Scientist: The target is an RNA polymerase sigma-70 region 2 domain-containing protein from Acholeplasmatales.

Target sequence: MTSEDISLLKQKDEATFNEFYNKYHKLFFSIIYKTIKNFQVTEELVIDVFCKILEDLDQYRGGNFKYWCITIAKNMAYMYLRKVIQERQTMEKYVEMETTKTDDSDKPDTVSEELLTEIKAIVDGETYEIIIMHLVQNLKFREIAVTKNMTTSSVIGKYDRGIKKIRSRIDYESYR

Starting nanobody, numbered sequentially along its chain: EVQLVESGGGLVQAGGSLRLSCVASGIRLYRHVIAWYRQPPGNERDWVATIIRKFTMYADSVKGRFTVSRDNAKNTLYLQMNSLEPEDTATYYCWDYVSGIWGQGTLVTVSS

Modelled complex:
């Protein structure tokens, strides 16, 4: 896009926005989908990228405009995944605390199929099962160990390495 | 399957008001970029307004008179048309940038 095109986009010129959308929406989809691996979530995040670009366009200081837009798309994908993983870790701590107090059947478990698919793409099948059993099915590590005929320390090790691997993919992409 | 269905068109006197609706199925309107277009009799389709999340854009000919809004619970897009002029006579369509699907249109006739 030229400097004139960027100026028209700041003014919310429809013809310029239409051209911008048609040029970039498949690119943003491709970038985000590599991380998210879910069509519907990716589709929503692509729209968020366009909104963020429009919000921040007055603050664009020059340089490679395409690269600036790509950076926004990558950051949105990573923030989404990081937030979902952090919400899972927070919920895990709450479950551990509450199992020492009382049992409550009111389950706030809203783990989307999209998140489960993403984790499955990052870690091996056994590690995936351990993560699901602990985070989604609320099994303690010793219960998982019995079920999978493993030691508790082996289960914890696979879980911890799996979570670190998921986090490492997020952290690596954040430096771009 | 994505479908967009417009309604609320009709005959109105110049200076009057009308509200059009676009009900979506197969998509969530909040997740998409949606536009209103209009086709005057015997002419090409002209852009009217676009909504993306909280952002709205309007053609110069309708700014200050038309307002686009969305009700996420009803998955419905609205076009509030005020101070209507005979030149606003057209078939009005909603269009989804993401799917490329057009609605079937609703006719608005503004009499002088």
């Amino acid at each position: 896009m030229t400097s004139e095109d960027i100026s028209l986009l700041k003014q919310k010129d429809e013809a310029t926005f239409n051209e911008f959308y048609n040029k970039y929406h498949k690119l943003f989809f491709s970038i985000i989908y590599k991380t998210i691996k879910n069509f519907q979530v990716t589709e929503e995040l692509v729209i968020d990228v366009f909104c963020k670009i429009l919000e921040d366009l007055d603050q664009y200081r020059g340089g490679n405009f395409k690269y600036w837009c790509i950076t926004i798309a990558k950051n949105m994908a990573y923030m989404y995944l990081r937030k979902v993983i952090q919400e899972r870790q927070t919920m895990e701590k709450y479950v551990e605390m509450e199992t020492t107090k009382t049992d409550d059947s009111d389950k706030p478990d809203t783990v989307s199929e999209e998140l489960l698919t993403e984790i499955k793409a990052i870690v091996d099948g056994e590690t995936y099962e351990i993560i699901i059993m602990h985070l989604v099915q609320n099994l303690k590590f010793r219960e998982i160990a019995v079920t999978k005929n493993m030691t508790t320390s082996s289960v914890i090790g696979k879980y911890d390495r799996g979570i670190k691997k998921i986090r490492s993919r997020i952290d690596y992409e954040s430096y771009r | 399957e994505v479908q967009l269905v417009e309604s609320g068109g009709g005959l109105v006197q110049a200076g009057g008001s009308l509200r059009l609706s676009c009900v979506a199925s197969g998509i969530r309107l909040y997740r998409h970029v949606i536009a209103w277009y209009r086709q005057p009799p015997g002419n090409e389709r002209d852009w009217v307004a676009t909504i993306i999340r909280k952002f709205t854009m309007y053609a110069d000919s309708v700014k200050g008179r038309f307002t686009v809004s969305r009700d996420n619970a009803k998955n419905t897009l609205y076009l509030q048309m005020n101070s209507l002029e005979p030149e606003d006579t057209a078939t009005y369509y909603c269009w989804d940038y993401v799917s490329g699907i057009w609605g079937q249109g609703t006719l608005v006739t503004v009499s002088s």

All structures and binding outcomes here are computed rather than measured, so they may be mistaken.

The first round is Tyr97→Lys in the binder's CDR3, where tyrosine rests against target Phe17, Asn18 and Tyr21. Is that harmful or helpful to the complex?

Colleague: Helpful, by prediction, and it is carried forward. Lys97 still lies against Tyr21 and hydrogen-bonds to target Asn18 and Asn22. Lysine probably suits this patch because its carbon chain can cover the ring while its amine reaches the polar groups.

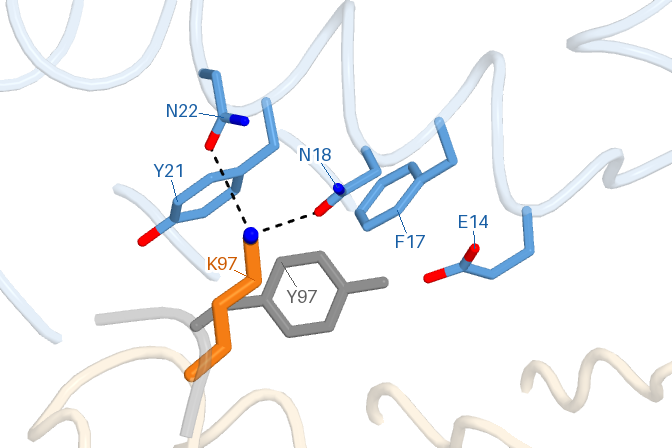
Tyr97→Lys, with the old side chain in gray, the new one in orange, and target residues including Phe17, Asn18, Tyr21 and Asn22 in blue. Each close-up shows one of several predicted models, with close polar atoms joined by dashes; the text follows the consensus of the predictions, so the two can differ.

Scientist: Binder Thr50, in CDR2, only grazes target Glu14. Should I prioritize Thr50→Arg?

Colleague: No, predicted binding falls far below the best design so far. Arg50 forms a salt bridge with Glu14 and meets target Phe17, but binder Ile52 loses target Ile47, and binder Lys54 loses its salt bridge to target Glu55. The bulkier residue may displace the rest of CDR2. Thr50 stays.

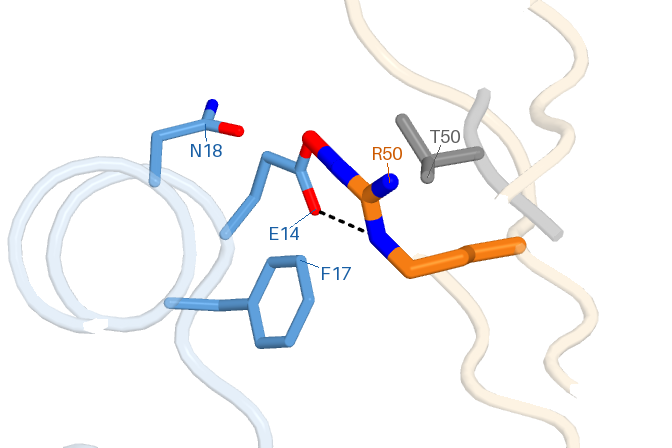
Thr50→Arg beside target Glu14, Phe17 and Asn18.

Scientist: The next round pairs Thr50→Asn with Lys54→Tyr, replacing that threonine and the CDR2 lysine that bridges to target Glu55. Gain, loss or no change?

Colleague: A large predicted loss, so neither is kept. No reliable bound arrangement emerges, which leaves no new contacts to interpret, and either substitution could be responsible.

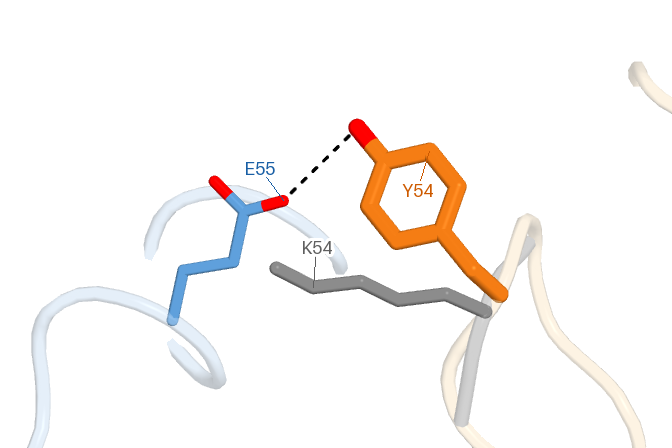
Lys54→Tyr beside target Glu55.

Scientist: Binder Val33, in CDR1, lightly brushes target Phe17 and Ile47, while Thr56, in CDR2, has no consistent contact. Do Val33→Ile and Thr56→Leu together harm or help?

Colleague: They are predicted to help, and both are kept. Ile33 nestles against target Phe17, Tyr21 and Ile47, while Leu56 finds no lasting partner. Binder Arg53 also gains contact with Ile47 and a hydrogen bond to the backbone of target Glu44. Fuller hydrophobic packing is a plausible reason, but this round cannot separate the two substitutions.

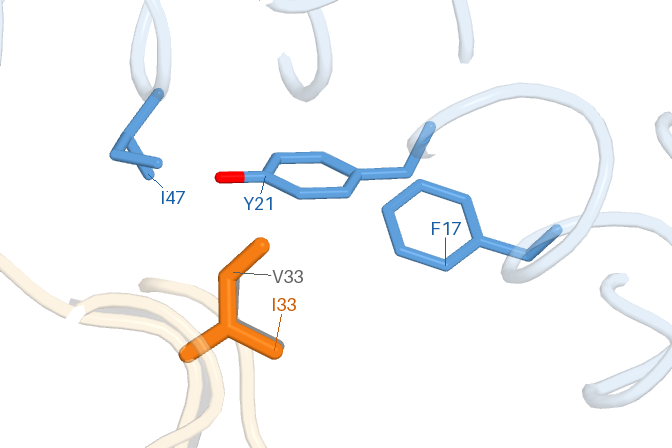
Val33→Ile among target Phe17, Tyr21 and Ile47.

Scientist: Binder Lys97 now lies against target Tyr21 and hydrogen-bonds to Asn22. Is Lys97→Leu worth prioritizing?

Colleague: Not in this design: expected binding drops sharply, and the variant cannot be placed on the target with confidence. Leucine cannot make lysine's hydrogen bond, but without a dependable structure the cause is unclear. Lys97 stays.

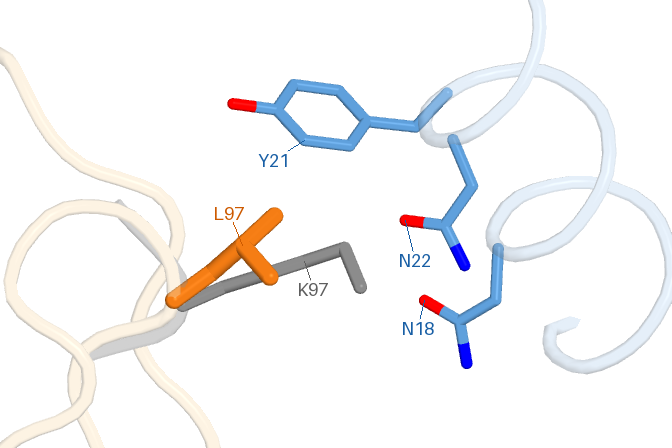
Lys97→Leu, laid onto the earlier design's pose, with target Asn18, Tyr21 and Asn22.

Scientist: Ile33→Ala trims the binder side chain that sits against target Phe17, Tyr21 and Ile47. Gain, loss or no change?

Colleague: Essentially no predicted change, and Ile33 is retained. Ala33 only skims Ile47, but binder Arg28 and Arg31 gain salt bridges to target Glu44 and Asp48, respectively, and binder Val98 reaches Ile47. These may compensate, even though binder Arg53 loses its recently gained contacts. Isoleucine's packing therefore looks dispensable, and it cannot simply take credit for the earlier paired gain.

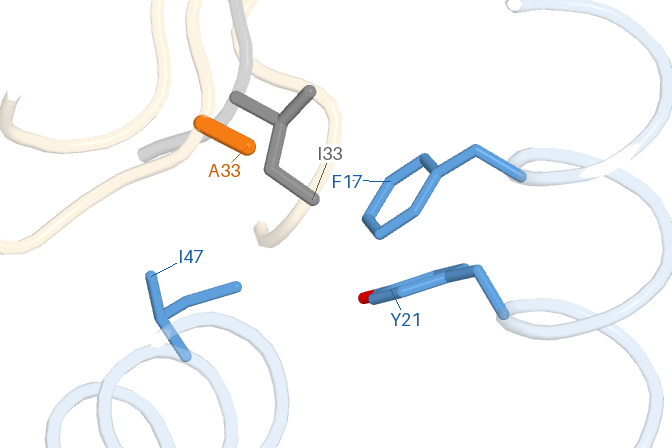
Ile33→Ala among target Phe17, Tyr21 and Ile47.

Scientist: Binder Arg31, in CDR1, leans on target Glu44 and forms a salt bridge with it. Is Arg31→Asn harmful or helpful?

Colleague: Helpful in the modelled complex, making this the best design so far. Asn31 stays against Glu44, with a hydrogen bond replacing the salt bridge. A short polar side chain may satisfy the carboxylate while giving up less freedom of motion than arginine.

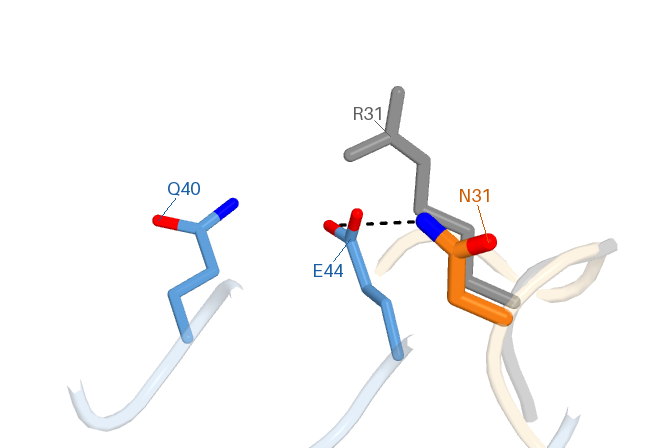
Arg31→Asn beside target Gln40 and Glu44.

Scientist: Binder Gly100, in CDR3, makes no sustained contact with the target. Should I prioritize Gly100→Gln?

Colleague: There is no particular reason to, since predicted binding is about the same. Glutamine does not engage the target either, which probably explains the indifference. Gly100 remains.

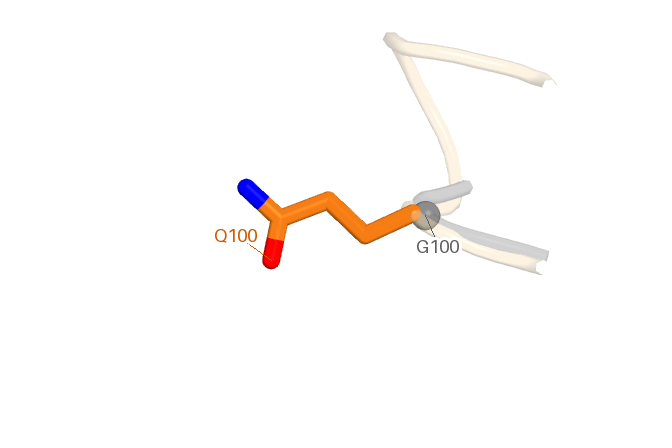
Gly100→Gln, with no target residue close enough to be drawn.

Scientist: In the best design so far, Lys97 touches target Asn18 and Tyr21 and hydrogen-bonds to Asn22. Gain, loss or no change from Lys97→Ala?

Colleague: A large computed loss, so it is dropped. Ala97 hardly reaches Tyr21, and binder Lys54 loses its packing against target Glu55. Position 97 seems to need a side chain long enough to cover this stretch of helix.

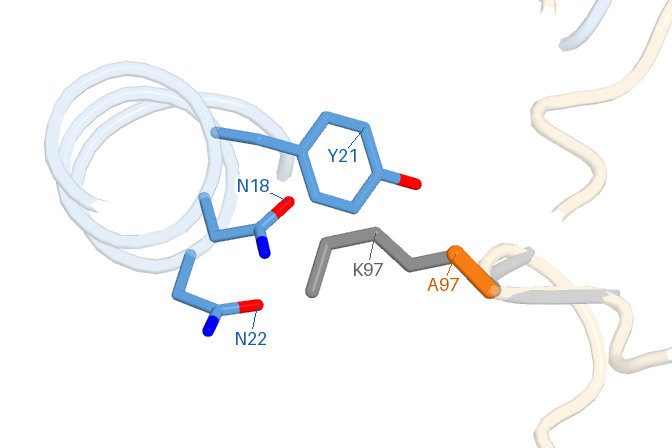
Lys97→Ala facing target Asn18, Tyr21 and Asn22.

Scientist: Its CDR3 neighbour Val98 rests on target Glu43. Does Val98→Ile harm or help?

Colleague: Neither; the prediction is roughly neutral, and Val98 stays. Ile98 meets target Ile47 instead, while some packing by binder Lys54 and Lys97 disappears. The changes may simply offset each other.

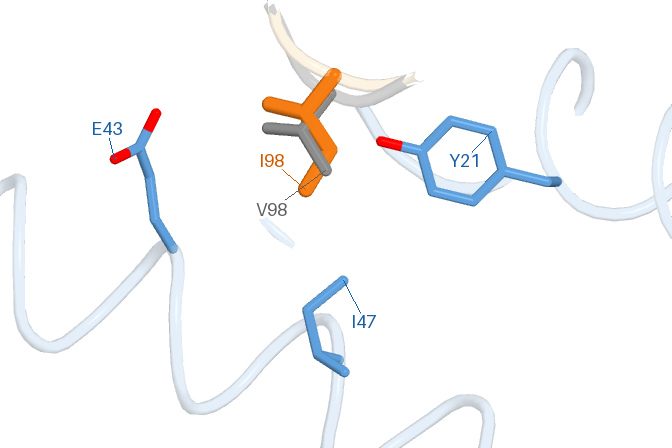
Val98→Ile near target Tyr21, Glu43 and Ile47.

Scientist: Binder His32, in CDR1, just grazes target Glu43. Arg53, in CDR2, forms a salt bridge with target Asp48, hydrogen-bonds to the Glu44 backbone and lies across Ile47 and Cys51. Should I prioritize His32→Asn with Arg53→Lys?

Colleague: No, predicted binding falls, and both are set aside. Asn32 only brushes Ile47. Lys53 preserves the Asp48 bridge and the Cys51 contact but loses Ile47 and the backbone hydrogen bond. Arginine's broad guanidinium group may offer more than charge, although the substitution at 32 could also contribute.

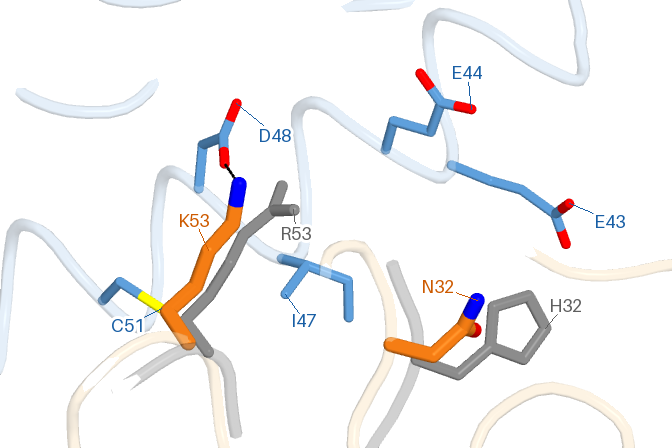
Arg53→Lys and His32→Asn with target Glu43, Glu44, Ile47, Asp48 and Cys51.

Scientist: Arg53→Tyr alone replaces that same binder arginine, which spans target Glu44, Ile47, Asp48 and Cys51. Gain, loss or no change?

Colleague: A large predicted loss, with no trustworthy bound structure, so Arg53 remains. A rigid, neutral ring cannot form the Asp48 salt bridge and probably cannot follow arginine's path along the helix.

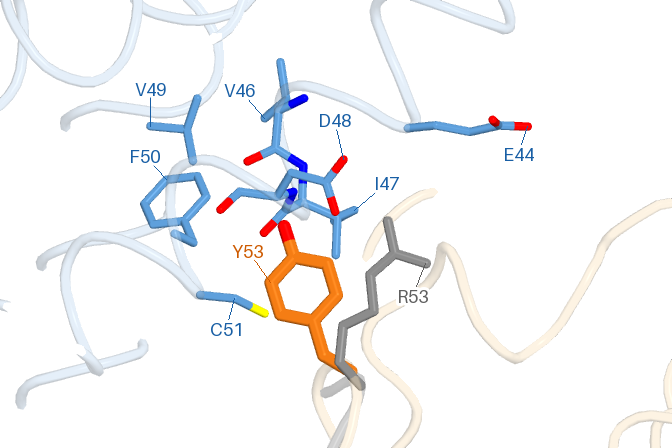
Arg53→Tyr, laid onto the earlier design's pose, with target residues including Glu44, Ile47, Asp48 and Cys51.

Scientist: Binder Asn31 hydrogen-bonds to target Glu44, and Phe55, in CDR2, sits among target Lys12, Cys51, Leu54 and Glu55. Are Asn31→Arg and Phe55→Asn together harmful or helpful?

Colleague: Very harmful, by prediction, and neither is kept. Arg31 restores its Glu44 salt bridge. Asn55 hydrogen-bonds to Lys12 and touches Leu54 but lets go of Cys51 and Glu55, and binder Lys54 loses Glu55 too. Arg31 alone returns us to an earlier, less favored design, and losing the aromatic packing at 55 probably adds to that cost.

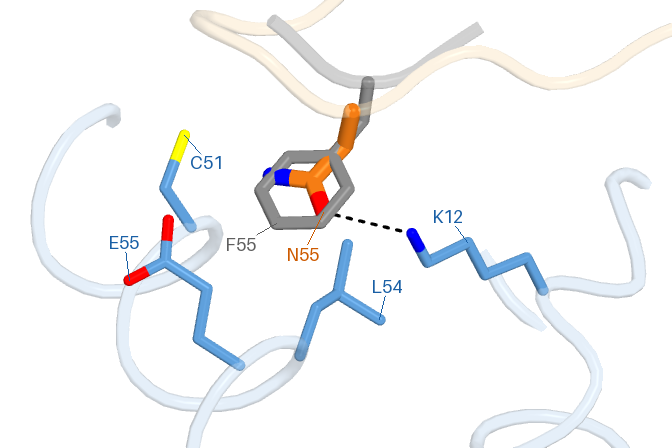
Phe55→Asn among target Lys12, Cys51, Leu54 and Glu55.

Scientist: Binder Lys97 still touches target Asn18 and Tyr21 and hydrogen-bonds to Asn22. Should I prioritize Lys97→Leu on the best design so far?

Colleague: Yes, predicted binding rises, and it is carried forward. Leu97 settles against target Phe17, Asn18 and Tyr21, and binder framework Tyr37 gains hydrogen bonds to target Glu14 and Asn18. These gains may outweigh binder Lys54 losing target Glu55 and binder Phe55 losing target Cys51.

The same substitution fares very badly in the earlier round, where the only sequence difference is Arg31 in place of Asn31. Its effect thus appears to depend on position 31, though the contacts do not explain how.

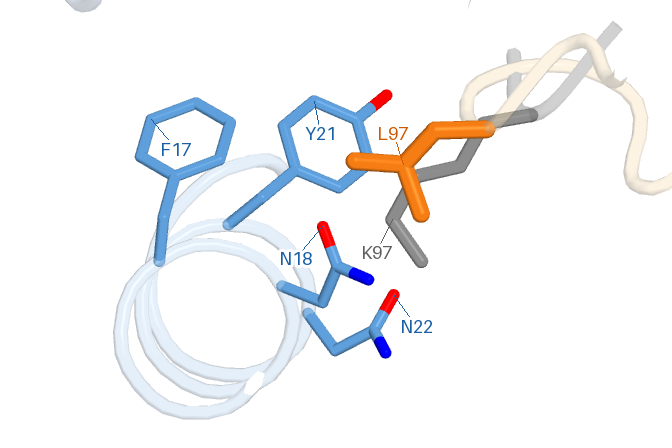
Lys97→Leu facing target Phe17, Asn18, Tyr21 and Asn22.

Scientist: Binder Asn31 both touches and hydrogen-bonds to target Glu44. Gain, loss or no change from Asn31→Ile?

Colleague: A predicted loss, so Asn31 stays. Ile31 still touches Glu44 but cannot hydrogen-bond to it, and a new salt bridge from binder Arg28 to Glu44 does not make up the difference. A nonpolar side chain is probably a poor neighbour for that carboxylate.

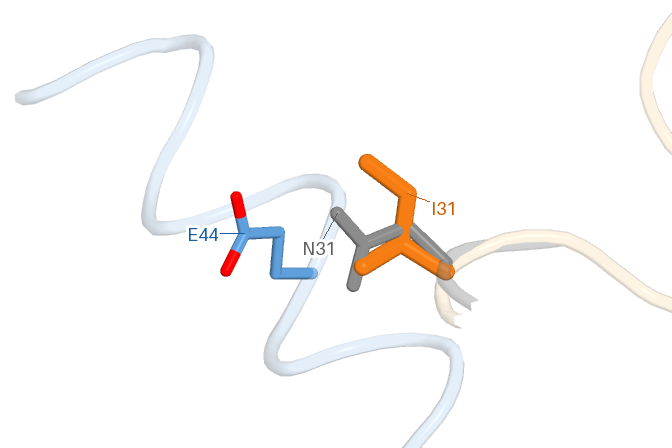
Asn31→Ile beside target Glu44.

Scientist: Which design comes out best overall?

Colleague: The one carrying Arg31→Asn, Val33→Ile, Thr56→Leu and Tyr97→Leu. It is predicted to bind far better than the starting nanobody, with a confidently modelled interface.

Final sequence: EVQLVESGGGLVQAGGSLRLSCVASGIRLYNHIIAWYRQPPGNERDWVATIIRKFLMYADSVKGRFTVSRDNAKNTLYLQMNSLEPEDTATYYCWDLVSGIWGQGTLVTVSS

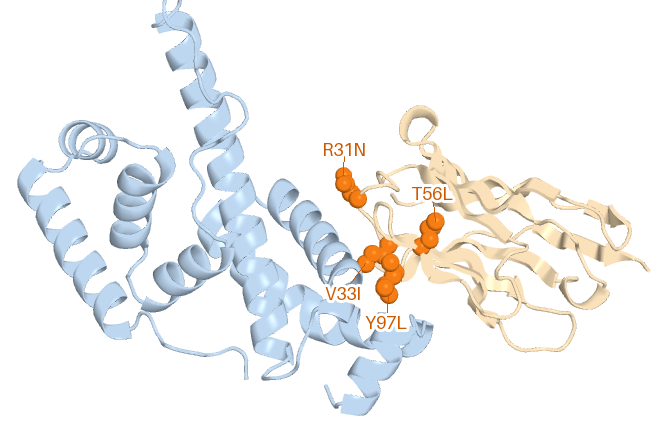
The whole final complex, with the target in pale blue, the binder in pale orange and the side chains that differ from the start as orange spheres.

Scientist: What does this target want from a binder?

Colleague: The predictions favor hydrophobic cover for target Phe17, Tyr21, Ile47, Cys51 and Leu54, supplied by binder Ile33, Ile52, Phe55 and Leu97. Position 33 tolerates alanine, whereas 97 needs more reach: lysine serves with either arginine or asparagine at 31, and leucine does better alongside Asn31.

Around that patch, they favor polar partners for the target's acids. Binder Asn31 hydrogen-bonds to target Glu44, and binder Arg53 combines packing and a backbone hydrogen bond with a salt bridge to target Asp48. Framework Tyr37 and Trp47 meet target Glu14, though neither is tested by substitution.

They disfavor arginine at 50, tyrosine at 53, isoleucine at 31, alanine at 97, and Leu97 combined with Arg31. Lysine at 53 and asparagine at 55 also look unfavorable, though they appear only in paired substitutions. An added salt bridge is no guarantee of better predicted binding here; the side chain also has to fit its site without disturbing its neighbours.